# Designing a minibinder against the manganese transport regulator

The target is the manganese transport regulator from Bacillota.

Target sequence: MDKGSSFYTFKGYQLNNNEQITSSMEDYLEMISRMLKTKEVVRISELAEKLHVKPSSASKMAGNLKYFGLVIFEKYGYIKLTDAGEALGEYLLYRHDVLDKFLRFVNNSENETEQVEKIEHFLNEKTIRNIERLVKDLYAPQT

Starting binder sequence: QSQSSFKKIIDGLSISHLKALLKVLEAILSAVAKKSKGDDEYKEIINELYSQIKAVAEKLKEKEKNQ

Predicted complex (target, then binder):
């Protein structure tokens, strides 16, 4: 499987190989989505703190996310998600949760966040959906 | 947790679950190994996945013989 088959959005549109959403962009969007679960807006300083990066790096990435139509970002204000950003962010949070449950099961552990974040970018949606199906079967009491 | 913990987990799985688990582990290993491109950061998880795949494959063969 080449890199072209791994660039995917929840809207289903395809980008050519020159304009892919990077793993770093996914990390930022996932964090923005997570923060918006409890906040109305996300500020650059808060995002930078959560990601342990410089504010200038976070600002630059927010600009990249804006270019791809995933966020609304004002230089002196805050970050909001577009409809596309919300859809992709929901998928990224879902992907993280599914893979976390799987790794916790196979490794018999209570926390797999580090490993999830290392590898989740490599897994396509089909693989994630297959993992979800397996996890549900493994945790379900049999009727 | 240890590799022996994983072996205890798979001891309790049906042939159907072992087949599904094997396919999932293989897909993860393939994606990680190819896309990490030899980056040492991923060496430990690749080795763990490989070990888990071997254990599942061995357990599956064992259970299929006793079917």

Every structure and every effect on binding described here is computed by a prediction model, not measured.

## 1. H17Q

Problem: The reference, our best design so far, is initially the starting binder. Its H17, in helix 2, rests against target D137 and L138. How does H17Q fare?

Solution: The mutant ranks about level and is not kept. Glutamine trades those contacts for a hydrogen bond to D137, which may compensate. Elsewhere, binder E41 loses its backbone hydrogen bond to target K118.

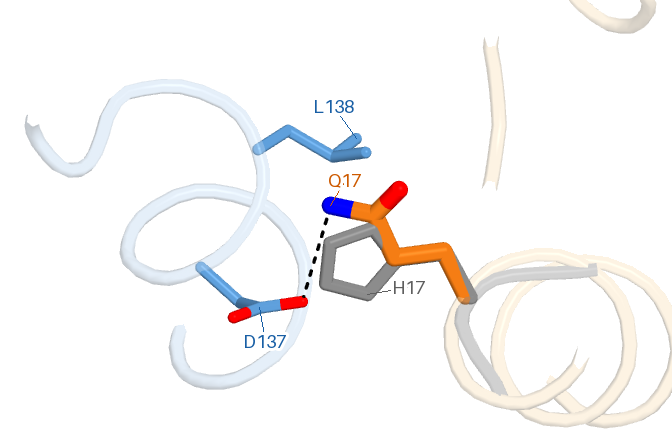
H17Q beside target D137 and L138, with the old side chain gray, the new one orange and target residues blue. Each close-up shows one of several predicted models, with close polar atoms joined by dashes; a bond that most other predictions lack is treated as absent in the text.

## 2. Q52V

Problem: Binder Q52, in helix 3, hydrogen-bonds to target N107. What does Q52V do?

Solution: It scores below the reference. Valine touches target V106, but its side chain cannot hydrogen-bond, probably the main cost. The binder's E41 bond also disappears, though that happened without penalty in mutant 1.

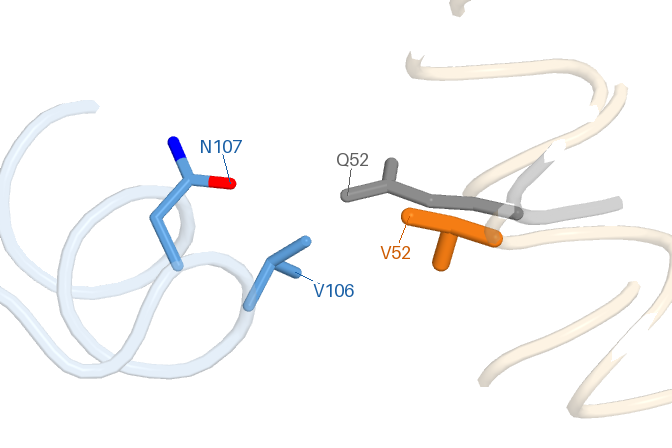
Q52V with target V106 and N107.

## 3. A31K/I45V

Problem: Binder A31, in helix 2, touches target F122, while I45, in helix 3, meets target Q115 and I119. Where does A31K/I45V rank?

Solution: About even, so the reference stays. Lysine lies against target F122 and L123, presumably using its hydrocarbon stem, and valine keeps isoleucine's partners. Both swaps may be neutral, or they may cancel.

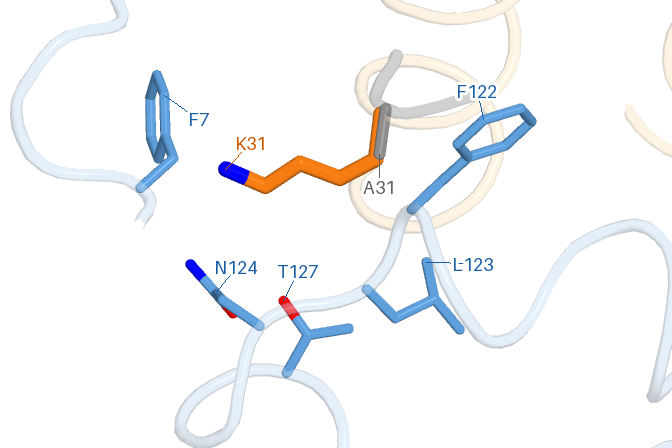
A31K near target F122, L123, N124 and T127.

## 4. H17T

Problem: Binder H17 contacts target D137 and L138. What follows from H17T?

Solution: The mutant ranks lower. Threonine only grazes target L134 and L138, and the binder's E41 bond is lost again. Histidine and glutamine both reach D137, whereas threonine is probably too short.

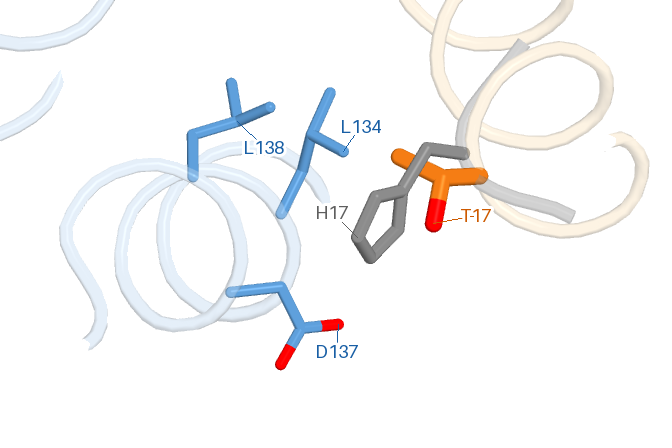
H17T with target L134, D137 and L138.

## 5. L21Q

Problem: Binder L21, in helix 2, nestles against target F102 and L134. How does L21Q compare?

Solution: It scores far below the reference, and the model cannot place the binder reliably. A polar amide likely suits these oily neighbors poorly.

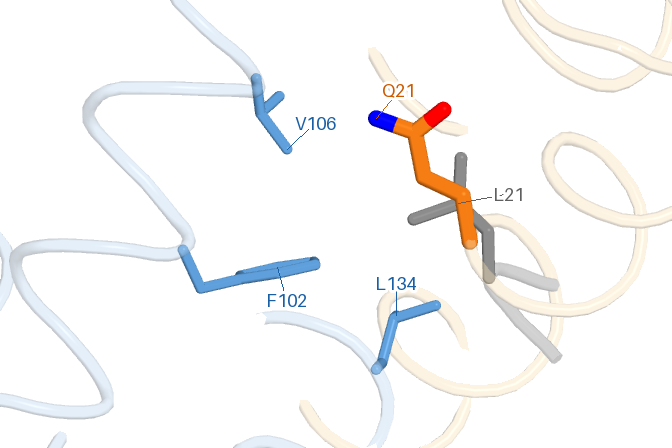
L21Q among target F102, V106 and L134.

## 6. L21E

Problem: What happens with L21E, which puts a charge where the binder's leucine meets target F102 and L134?

Solution: This also ranks far lower, with no trustworthy binding arrangement. Burying a carboxylate is costly, but neutral glutamine fared badly too, suggesting that the site needs a hydrophobic side chain.

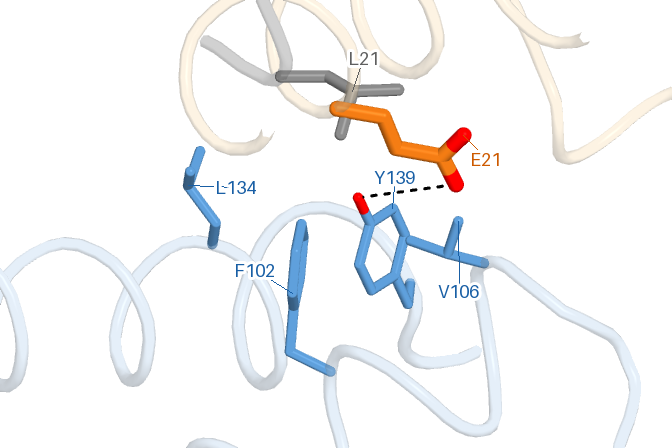
L21E near target F102, V106, L134 and Y139.

## 7. V24I

Problem: Binder V24, in helix 2, touches target F102, N130, I131 and L134. What comes of V24I?

Solution: The mutant ranks higher and becomes the reference. Isoleucine keeps the same partners, and its extra carbon may fill the space between them more snugly. Elsewhere, binder I45 gains contact with target K118, while binder L13 and I28 lose target L138 and I131, respectively.

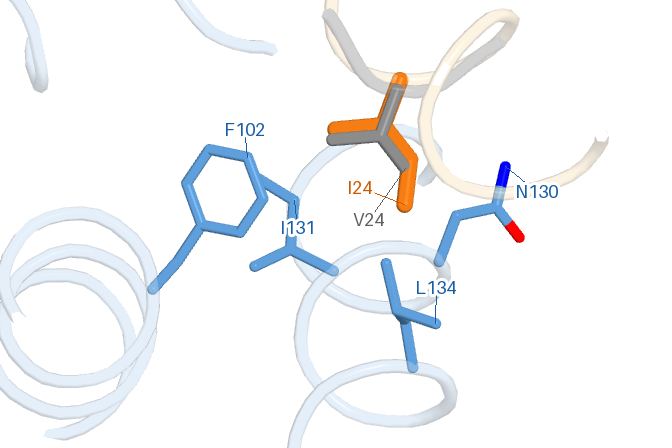
V24I among target F102, N130, I131 and L134.

## 8. L25F/A31V

Problem: In the binder's helix 2, L25 leans on target F102 and A31 on target F122. How does L25F/A31V score?

Solution: Far below the reference. Phenylalanine touches target F102 and V106, and valine retains F122, but binder I28 loses F102. The ring may crowd the interface, or the branched valine may suit the helix poorly; neither swap is tested alone.

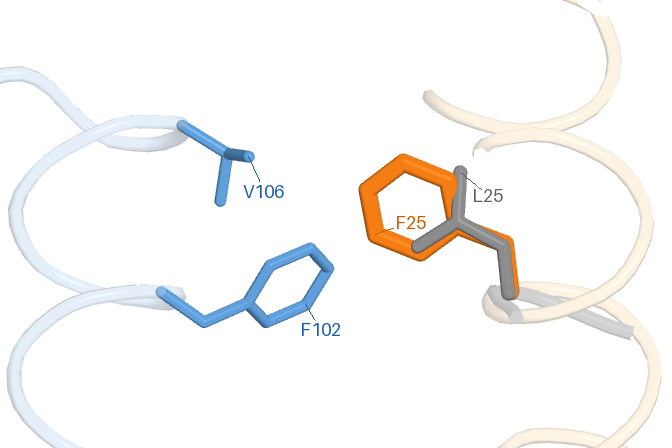
L25F with target F102 and V106.

## 9. I9Q/A31V

Problem: Binder I9, in helix 1, sits against target F105, and A31 against target F122. What is the effect of I9Q/A31V?

Solution: The mutant ranks far lower, and its placement on the target is uncertain. Losing a hydrophobic partner for F105 is a plausible cause. However, A31V also appears in mutant 8 and could contribute to both drops.

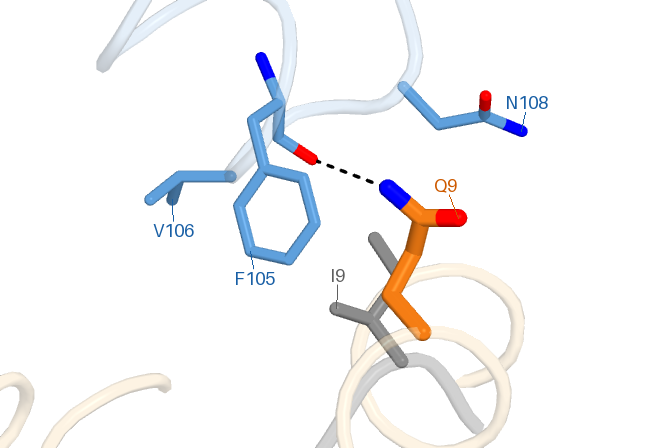
I9Q near target F105, V106 and N108.

## 10. D39S

Problem: Binder D39, in the loop before helix 3, makes no lasting contact with the target. Where does D39S land?

Solution: Below the reference. Serine makes no lasting contact either, so the interface offers no explanation. Aspartate may help stabilize the start of the helix.

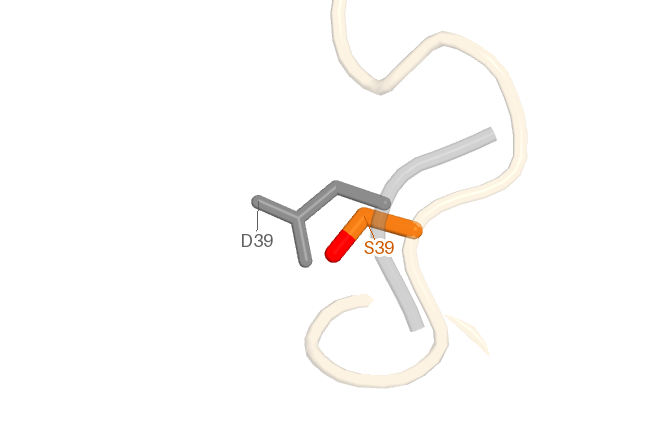
D39S, with no target residue close enough to draw.

## 11. G12P/K61A

Problem: Neither binder G12, in the loop after helix 1, nor K61, in helix 3, steadily touches the target. How does G12P/K61A fare?

Solution: It scores above the reference and replaces it. Neither new residue engages the target, and binder S5 loses its hydrogen bond to target N108, so contacts do not explain the gain. Proline might stiffen the loop and alanine might favor the helix, but their effects cannot be separated.

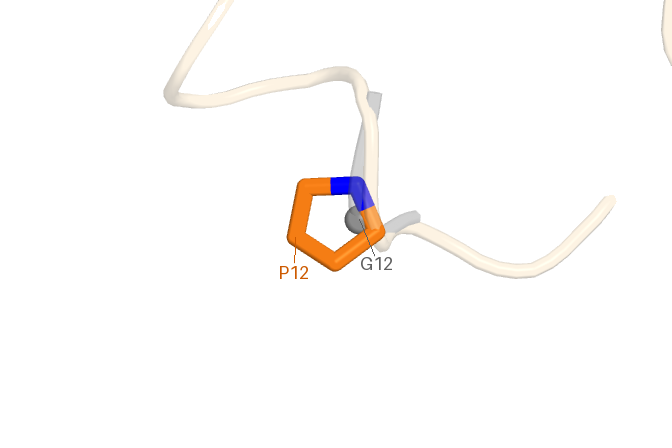
G12P, with no target residue near enough to show.

## 12. Y42W

Problem: Binder Y42, in helix 3, lies against target K118 and F122. What does Y42W bring?

Solution: The mutant ranks far lower. Tryptophan keeps both partners, but binder V32 loses target F122 and binder I45 loses target I119. The larger ring probably pushes its neighbors away from the target.

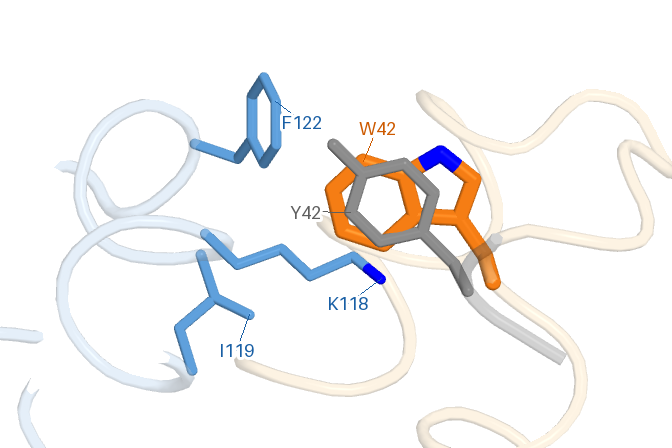
Y42W with target K118, I119 and F122.

## 13. I28V

Problem: Binder I28, in helix 2, bridges target F102 and L123. How does I28V compare?

Solution: It scores below the reference. Valine holds on to L123 but no longer reaches F102, likely leaving a gap in the hydrophobic interface.

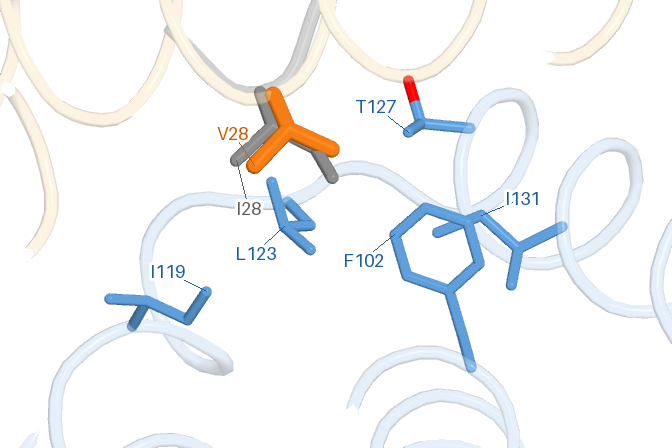
I28V amid target F102, I119, L123, T127 and I131.

## 14. E48Y

Problem: Binder E48, in helix 3, only brushes target N107. What is the result of E48Y?

Solution: The ranking hardly moves, and the swap is not kept. Tyrosine forms a hydrogen bond to N107, but this may add little because binder Q52 already serves that residue.

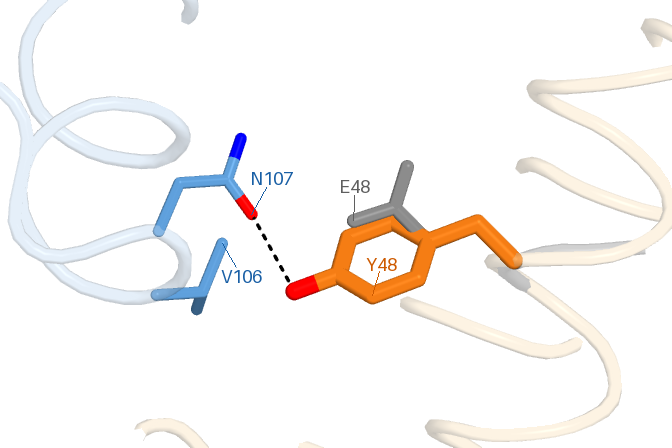
E48Y beside target V106 and N107.

## 15. V32I

Problem: Binder V32, in helix 2, contacts target I119 and F122. Where does V32I rank?

Solution: Roughly level with the reference, which stands. Isoleucine meets the same residues, so this spot seems to accept an extra carbon without rewarding it.

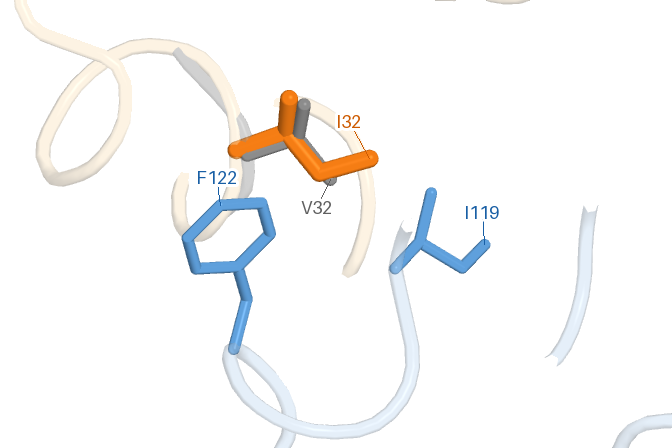
V32I with target I119 and F122.

## 16. D40E

Problem: Binder D40, early in helix 3, has no persistent target contact. What happens with D40E?

Solution: The mutant scores about the same and is set aside. Glutamate preserves the charge and also stays clear of the target, which probably explains the tie.

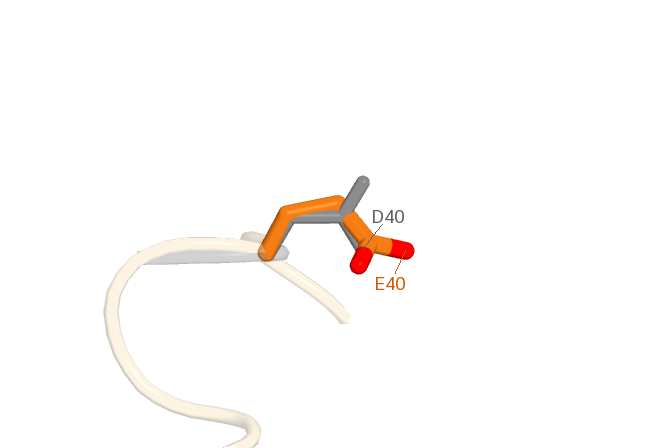
D40E, with no target residue within drawing range.

## What this target wants from a binder

The best design carries G12P/V24I/K61A. It ranks far higher than the start, with a confidently predicted interface.

Final binder sequence: QSQSSFKKIIDPLSISHLKALLKILEAILSAVAKKSKGDDEYKEIINELYSQIKAVAEKLAEKEKNQ

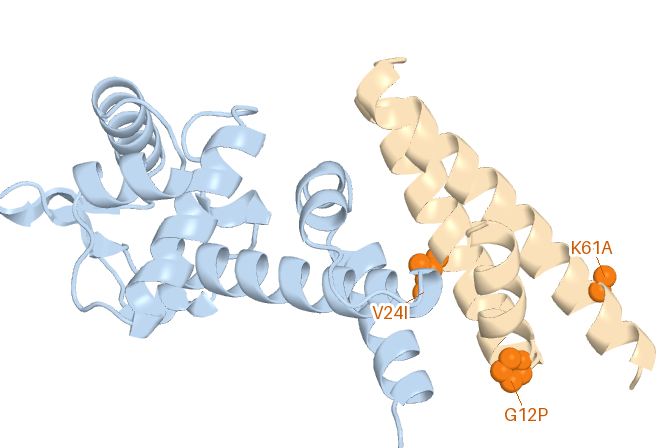
The final complex, with the target pale blue, the binder pale orange and the side chains changed from the start as orange spheres.

The predictions favor a closely fitted hydrophobic face on the binder's helix 2. Binder L21, I24, L25 and I28 gather around target F102 and extend to target L123, I131 and L134. Leucine is preferred to polar residues at 21, and isoleucine to valine at 24 and 28.

Binder A31, V32, K35 and Y42 surround target F122, with tyrosine favored over tryptophan at 42 and either valine or isoleucine accepted at 32. Binder I45 covers target Q115 and I119, while binder F6 and I9 offer hydrophobic surfaces to target V106 and F105.

At the polar sites, the predictions favor histidine or glutamine at binder position 17, reaching target D137, and glutamine at 52, bonding to target N107. Away from the interface, they favor keeping binder D39 and the P12/A61 pair.

The changes to avoid, according to the model, are polar groups at 21, shorter side chains at 17 or 28, valine at 52 and extra bulk at 42. L25F, I9Q and A31V deserve caution, though each was seen only in a double mutant.